# Tuning an antibody Fv against a Pseudonocardia YdhG-like protein

Target, a YdhG-like domain-containing protein: MPATASVDEQLHALLSPEPPAVAELVHRLRAVVRDAHPDLGERVNSGWHGLAFHHPRGGYVVALFPRDGGVNVGFEHGGDLPDPHGRLLGRGRTRDVRVEVGAGPDEEEVVVDYLDLAVDAALDRADHKAAARRR

Starting antibody Fv: VH: QVQLVQSGAEVKKPGSSVKVSCKASGGTSRYQLFSWVRQAPGQGLEYLGYILLNRGRPRYNQKFKGRVTITADKSTSTAYMELSSLRSEDTAVYYCARWDFPYKGGPETLYWGQGTMVTVSS VL: DVVMTQSPLSLPVTLGQPASISCRSSQSLLQDNGNIYLYWFQQRPGQSPRRLIYKVSNRDSGVPDRFSGSGSGTDFTLKISRVEAEDVGVYYCMQFSHFPSTFGQGTKLEIK

Modelled complex:
């Protein structure tokens, strides 16, 4: 993707090969992330086919991956998160919350809960790093 | 040792509002979820909703949306539940419960407040 | 909403005998991470609920080993191997796999 294209232009290009319902779901979840955490920066990554969200102080937190007819909401440090809804899939450092086409507001609320956890964890890691460097 | 202390019993008239507080002392769990549950006299338990303490983000049982407001004050570790447009059917003991979810596994822990009797009568 | 159905609603038991309480959910409580968020609570008269069992079969701290939970999918059971006088009260199952959290109707355990 061109380095000068807007995030919206890059996202449109990223989603062009996806079924329309999947592209719509990515846009809905993008809006959910932006509304819940407006301080996160967006970055399209064509290499792993996703829309990434970075906290200015906490770094890479979460990404939306159009995959297999739905969206994987991928948490970079998901293995460190509590799992109150039983929705974290995966092993190792990363976890995904799988969201299917046709998901309603209840599914969005679940995603918001994990976003809150992930942002809190990212900021805690940043605070811990800052404190350790002063010692 | 986490303790949850709720505000005292209240007697209210129909049509008014009530706000119940739930103050947590002790514990430093990173993830704290406060739930509100009520129990009418001689009846079972009914879930109202929850709030994440750190973000102040409530989620409501649809049966109470529009009448219940759940808030939190992170600086005092206190959650609040406000129920408006009270009716005699809202007479109940209102409980708060705090869920602490540990990172990296282990069992979640659950603490209950002592309950707050709210009586709605003319 | 997920409906939780308990049976029986009234359970008179002879002291020292076993007791069994059934709970059925209107849909599966199995979540993507493999956990089932099914809980059992005991409520003595005039008291707050006390958690006995979390995630189907795990006893909470301080709960006597005469209490056990089992089940899968939509069918769950709380067993008391030998009922003691202190076990009198109302027992609730609760699910937290789906929002809103919902409770069974309660089972009143009494000594005959």
């Amino acid at each position: 993707m061109p380095a000068t294209a807007s995030v919206d232009e890059q996202l449109h290009a990223l989603l062009s090969p996806e079924p329309p319902a999947v592209a719509e779901l990515v846009h809905r979840l993008r809006a959910v992330v932006r509304d819940a955490h407006p301080d996160l920066g967006e970055r399209v990554n064509s290499g792993w086919h996703g829309l990434a969200f970075h906290h200015p102080r906490g770094g890479y937190v979460v990404a939306l991956f159009p995959r297999d007819g739905g969206v994987n909401v991928g948490f970079e440090h998901g293995g460190d998160l509590p799992d109150p809804h039983g929705r974290l899939l995966g092993r190792g450092r990363t976890r995904d919350v799988r969201v299917e086409v046709g998901a309603g507001p209840d599914e969005e609320e679940v995603v918001v809960d994990y976003l809150d956890l992930a942002v809190d964890a990212a900021l805690d890691r940043a605070d811990h790093k800052a404190a350790a460097r002063r010692r | 040792q986490v303790q949850l202390v709720q505000s005292g019993a209240e007697v209210k008239k129909p049509g008014s509002s009530v706000k119940v507080s739930c103050k947590a002392s002790g514990g430093t769990s990173r993830y704290q979820l406060f739930s509100w549950v009520r129990q009418a006299p001689g009846q079972g338990l009914e879930y109202l909703g929850y709030i994440l303490l750190n973000r102040g983000r409530p989620r409501y049982n649809q049966k109470f949306k529009g009448r219940v407001t759940i808030t939190a004050d992170k600086s005092t570790s206190t959650a609040y539940m406000e129920l408006s447009s009270l009716r005699s059917e809202d007479t109940a003991v209102y409980y708060c419960a705090r869920w602490d979810f540990p990172y990296k596994g282990g069992p979640e822990t659950l603490y209950w407040g002592q309950g707050t009797m709210v009586t709605v009568s003319s | 909403d997920v409906v939780m159905t308990q049976s029986p609603l009234s359970l008179p038991v002879t002291l020292g005998q076993p007791a069994s309480i059934s709970c059925r959910s209107s849909q599966s409580l199995l979540q993507d991470n493999g956990n089932i968020y099914l809980y059992w609570f005991q409520q003595r008269p005039g008291q707050s609920p006390r958690r006995l069992i979390y995630k189907v079969s795990n006893r909470d701290s301080g709960v006597p080993d005469r209490f056990s939970g089992s089940g899968s999918g939509t069918d769950f059971t709380l067993k008391i191997s030998r009922v003691e006088a202190e076990d009198v009260g109302v027992y609730y199952c609760m699910q937290f796999s789906h929002f809103p959290s919902t409770f069974g109707q309660g089972t009143k355990l009494e000594i005959k």

The site combines a target loop, Asp80 to Leu89, with an acidic helix running from Asp106 to Asp124. Every structure and outcome here is a computational prediction, and none has been measured in the laboratory.

Antibody residues carry HC (heavy chain) or LC (light chain), and all others belong to the target. Numbering is sequential along each chain. Each candidate is made from and compared with the baseline, the best design so far.

## 1. HC Tyr31 and HC Arg59

What happens with asparagine in place of HC Tyr31 and serine in place of HC Arg59?

Prediction: The modelled interface deteriorates, so the starting design remains the baseline. Neither design can be placed reliably on the target, leaving no contacts to explain the difference.

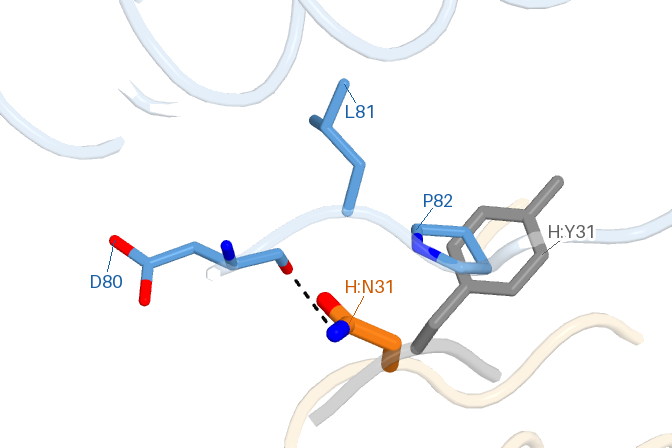
Asparagine (orange) in place of HC Tyr31 (gray) near target Asp80, Leu81 and Pro82 (blue), with the old binder overlaid on the new pose. Each close-up shows one of several predicted models, with close polar atoms joined by dashes; the text follows the consensus of the predictions, so the two can differ.

## 2. HC Arg55

What does serine in place of HC Arg55 do?

Prediction: The modelled interface improves greatly, and the mutation is kept. The antibody now takes a defined position, with the serine resting against Asp116 and hydrogen-bonding to it. Arginine might seem the natural partner for an acidic helix, but a compact hydroxyl side chain apparently fits better.

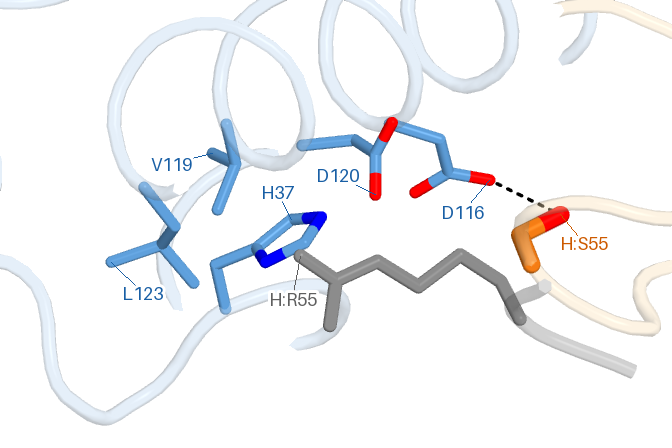
Serine in place of HC Arg55, near Asp116 and Asp120.

## 3. HC Tyr31 and LC Asn33

How does a candidate fare with leucine in place of HC Tyr31 and tyrosine in place of LC Asn33?

Prediction: The modelled interface deteriorates sharply, and no reliable placement remains. In the baseline, HC Tyr31 lies against Pro82 and Leu117, while LC Asn33 hydrogen-bonds to Asp83 and, backbone to backbone, to Gly86. Disturbing either patch could be responsible.

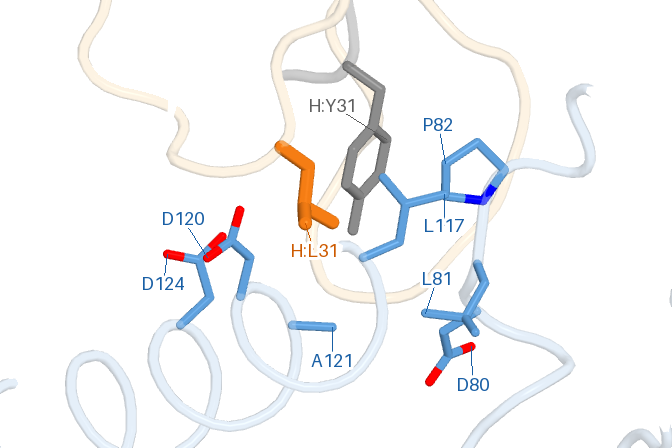
Leucine in place of HC Tyr31, near Pro82 and Leu117.

## 4. HC Ser55

What follows from asparagine in place of HC Ser55?

Prediction: The modelled interface suffers a large deterioration. Asparagine keeps the hydrogen bond to Asp116 and adds one to Asp113, but LC Tyr37 loses its bond to the Asp83 backbone. The larger side chain may shift the fit, though these contacts hardly explain so large a drop.

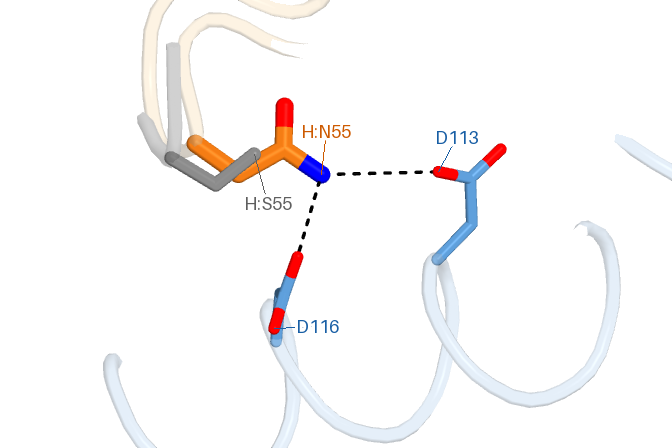
Asparagine in place of HC Ser55, near Asp113 and Asp116.

## 5. LC Tyr37

What is the effect of leucine in place of LC Tyr37?

Prediction: The modelled interface improves, making this the baseline. Leucine gives up tyrosine's hydrogen bond to the Asp83 backbone but touches His85 as well as Gly86. LC Gln31 moves from Gly86 to Arg87 and LC Asp32 reaches Arg98, while two HC hydrogen bonds to Asp120 disappear. A smaller residue may let the two loops settle together.

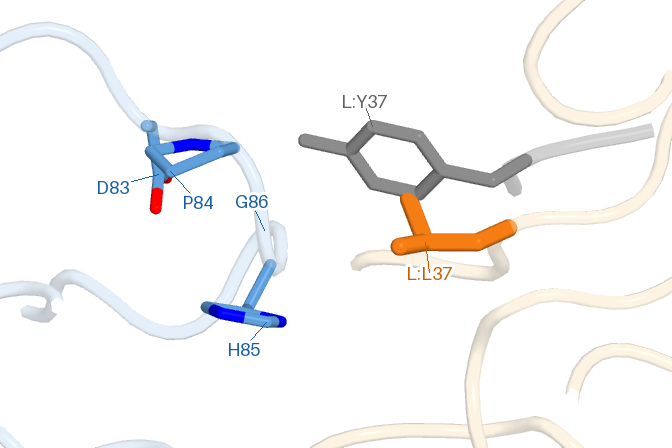
Leucine in place of LC Tyr37, near His85 and Gly86.

## 6. HC Tyr50 and LC Asn33

What about isoleucine in place of HC Tyr50, with tyrosine in place of LC Asn33?

Prediction: With this pair, the modelled interface deteriorates severely. HC Tyr50 hydrogen-bonds to His85 and Asp113, whereas isoleucine has no hydroxyl and makes no lasting contact. The new LC tyrosine lies against Leu89 and Arg98 but lacks asparagine's bonds to the Gly86 and Leu88 backbone. Either loss may matter.

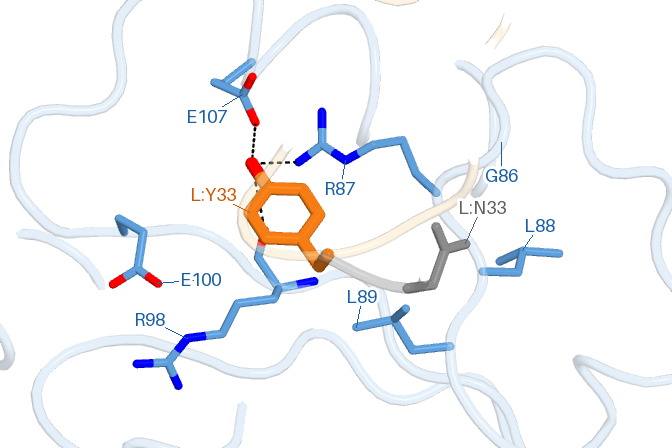
Tyrosine in place of LC Asn33, near Leu89 and Arg98.

## 7. LC Phe96

How does glutamine in place of LC Phe96 compare?

Prediction: The modelled interface holds about level, and the baseline stays. Phenylalanine only grazes Pro84 and His85, and glutamine finds no consistent partner, suggesting a peripheral position.

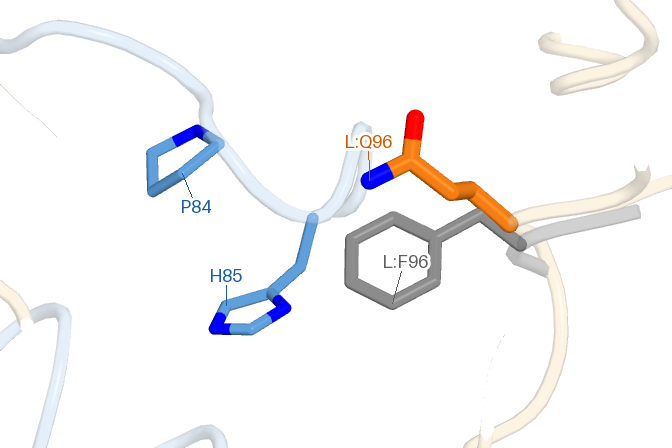
Glutamine in place of LC Phe96, near Pro84 and His85.

## 8. HC Arg59 and HC Phe101

What comes of tyrosine in place of HC Arg59 and threonine in place of HC Phe101?

Prediction: The modelled interface deteriorates greatly, and the antibody's position becomes uncertain. The mutations remove both a positive charge paired with Asp106 and Glu109 and an aromatic ring covering Pro82, Asp83 and Pro84. Their effects cannot be separated here.

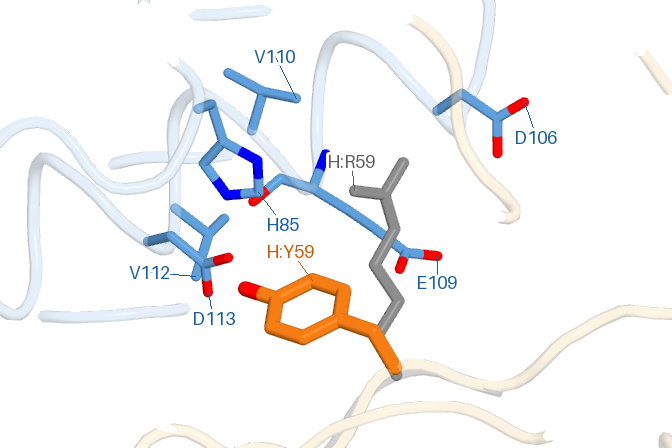
Tyrosine in place of HC Arg59, near Asp106 and Glu109, with the candidate overlaid on the earlier pose.

## 9. HC Tyr31

What does arginine in place of HC Tyr31 do?

Prediction: A steep deterioration of the modelled interface follows. Arginine hydrogen-bonds to the Asp80 backbone and touches Asp120 and Ala121, but abandons Pro82 and Leu117. That nonpolar patch probably suits a broad aromatic ring better than a flexible, charged chain.

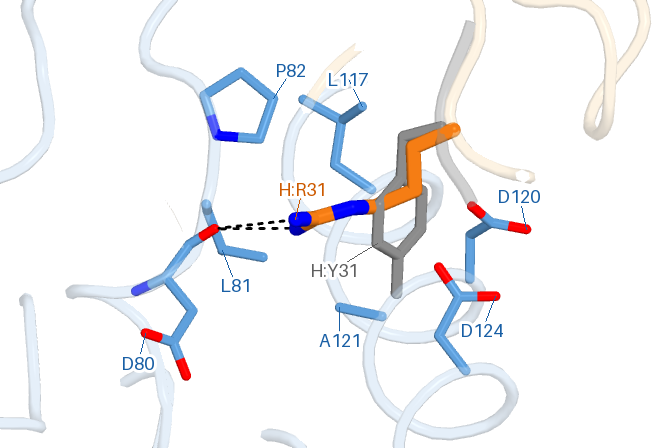
Arginine in place of HC Tyr31, near Asp80, Pro82 and Leu117, with the old binder overlaid on the new pose.

## 10. HC Tyr50 and LC Asn33

What happens with asparagine in place of HC Tyr50 and glycine in place of LC Asn33?

Prediction: The modelled interface deteriorates by a wide margin. Although polar, the new HC asparagine seems too short to reach His85 and Asp113. Glycine makes a backbone hydrogen bond with Gly86 but loses the packing against Leu88 and Leu89. Both mutations may contribute.

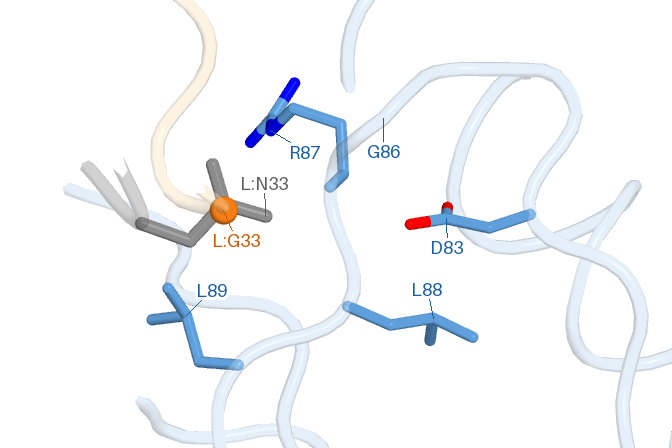
Glycine in place of LC Asn33, near Gly86, Leu88 and Leu89.

## 11. HC Leu52 and HC Tyr103

How does a candidate fare with tryptophan in place of HC Leu52 and serine in place of HC Tyr103?

Prediction: The modelled interface improves, and both mutations join the baseline. Leucine touches only Asp113, while tryptophan spans Pro84, Asp113 and Leu117 and hydrogen-bonds to Asp113. Serine brushes Asp80, replacing a tyrosine with no stable contact, and LC Asp32 gains a salt bridge to Arg87. The large ring bridging loop and helix is a plausible cause, but neither mutation is tested alone.

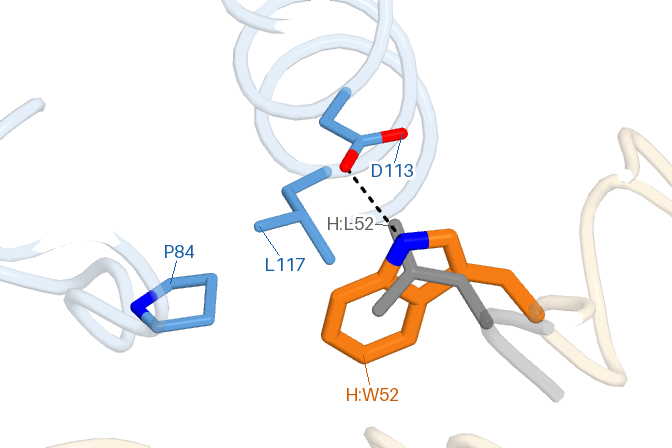
Tryptophan in place of HC Leu52, near Pro84, Asp113 and Leu117.

## 12. HC Tyr50 and LC Asn33

What about glutamate in place of HC Tyr50, with leucine in place of LC Asn33?

Prediction: This candidate's modelled interface deteriorates. Glutamate puts a negative charge beside Asp113, trading a hydrogen bond for likely repulsion. Leucine touches Leu89 but loses the bonds to Asp83 and Gly86, so either mutation could be costly.

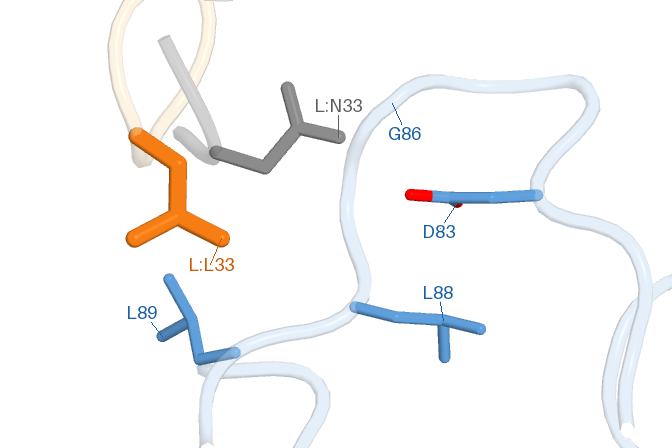
Leucine in place of LC Asn33, near Asp83, Gly86 and Leu89.

## 13. HC Arg57

What follows from tyrosine in place of HC Arg57?

Prediction: The modelled interface deteriorates sharply. Both side chains lie against Val112, but only arginine forms a salt bridge with Asp116, which points to the charge as its important contribution.

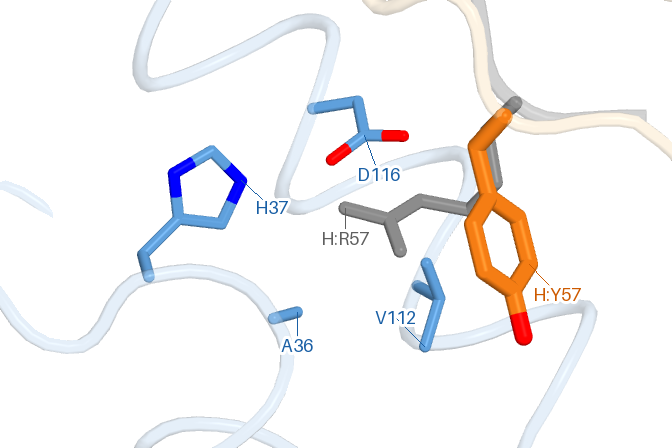
Tyrosine in place of HC Arg57, near Val112 and Asp116.

## 14. LC Leu37

What is the effect of serine in place of LC Leu37?

Prediction: The modelled interface is essentially unchanged, and leucine stays. Serine loses the His85 contact at little apparent cost, so leucine's earlier advantage may owe more to removing tyrosine than to new packing.

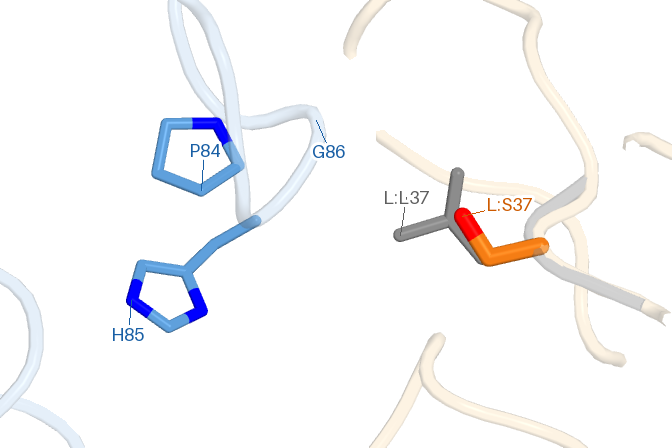
Serine in place of LC Leu37, near Pro84, His85 and Gly86.

## 15. HC Arg59

How does lysine in place of HC Arg59 compare?

Prediction: Despite the conserved charge, the modelled interface deteriorates. Lysine keeps the salt bridge to Glu109 but loses both the salt bridge and the backbone hydrogen bond to Asp106. Arginine's broad guanidinium group seems better able to engage two acids at once.

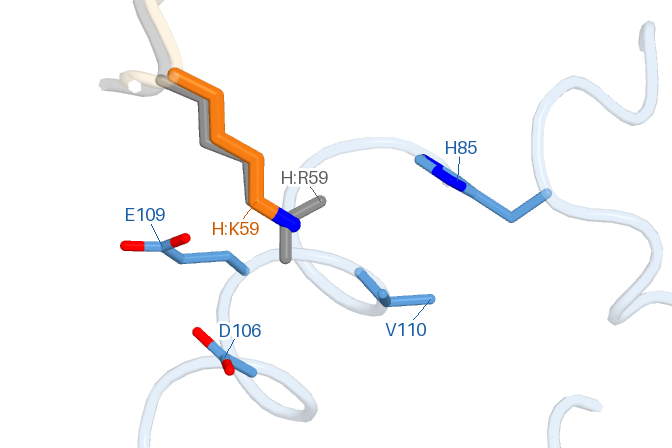
Lysine in place of HC Arg59, near Asp106 and Glu109.

## 16. HC Tyr50 and HC Ser55

What comes of asparagine in place of HC Tyr50 and arginine in place of HC Ser55?

Prediction: The modelled interface deteriorates greatly. Asparagine loses tyrosine's hold on Asp113, and although the new arginine pairs with Asp116, HC Arg59 loses its salt bridge to Asp106. The result fits the earlier preference for HC Ser55 without isolating either mutation.

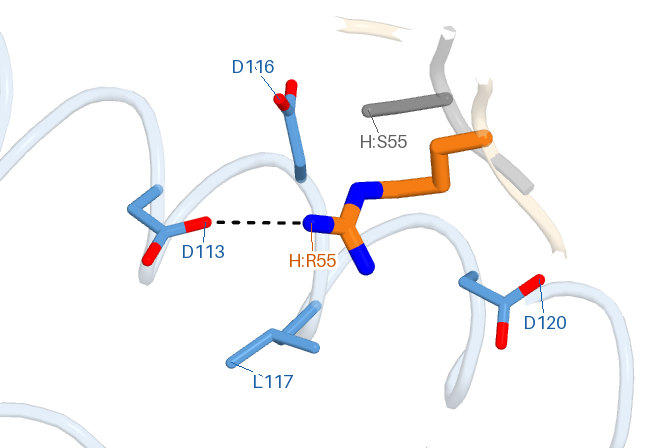
Arginine in place of HC Ser55, near Asp113 and Asp116.

## What does this target want from a binder?

Candidate 11 is the best overall, with a confidently modelled interface far better than the start. It carries HC Trp52, HC Ser55, HC Ser103 and LC Leu37.

Final sequence: VH: QVQLVQSGAEVKKPGSSVKVSCKASGGTSRYQLFSWVRQAPGQGLEYLGYIWLNSGRPRYNQKFKGRVTITADKSTSTAYMELSSLRSEDTAVYYCARWDFPSKGGPETLYWGQGTMVTVSS VL: DVVMTQSPLSLPVTLGQPASISCRSSQSLLQDNGNILLYWFQQRPGQSPRRLIYKVSNRDSGVPDRFSGSGSGTDFTLKISRVEAEDVGVYYCMQFSHFPSTFGQGTKLEIK

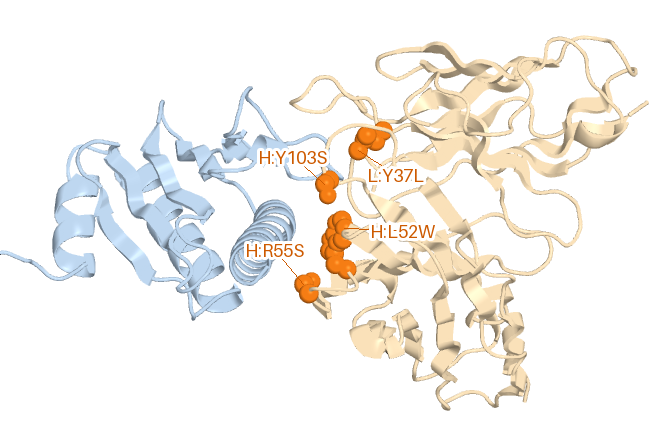
The final complex, with the target pale blue, the antibody pale orange and side chains that differ from the start as orange spheres.

Along the acidic helix, the predictions favor HC Arg57 and HC Arg59 for salt bridges and compact HC Ser55 beside Asp116. They favor aromatic HC Tyr31 over Pro82 and Leu117. HC Tyr50 and HC Trp52 bonding to Asp113, HC Phe101 covering the prolines, and LC Asn33 bonding to the loop also appear preferred, though only paired mutations test them. HC Arg30, HC Lys104 and LC Asp32 add salt bridges whose importance is untested.

The predictions disfavor tyrosine in place of LC Leu37, the larger replacements tried for HC Ser55, and arginine in place of HC Tyr31. Even on this acidic surface, positive charge is expected to help only where the side chain's shape also fits.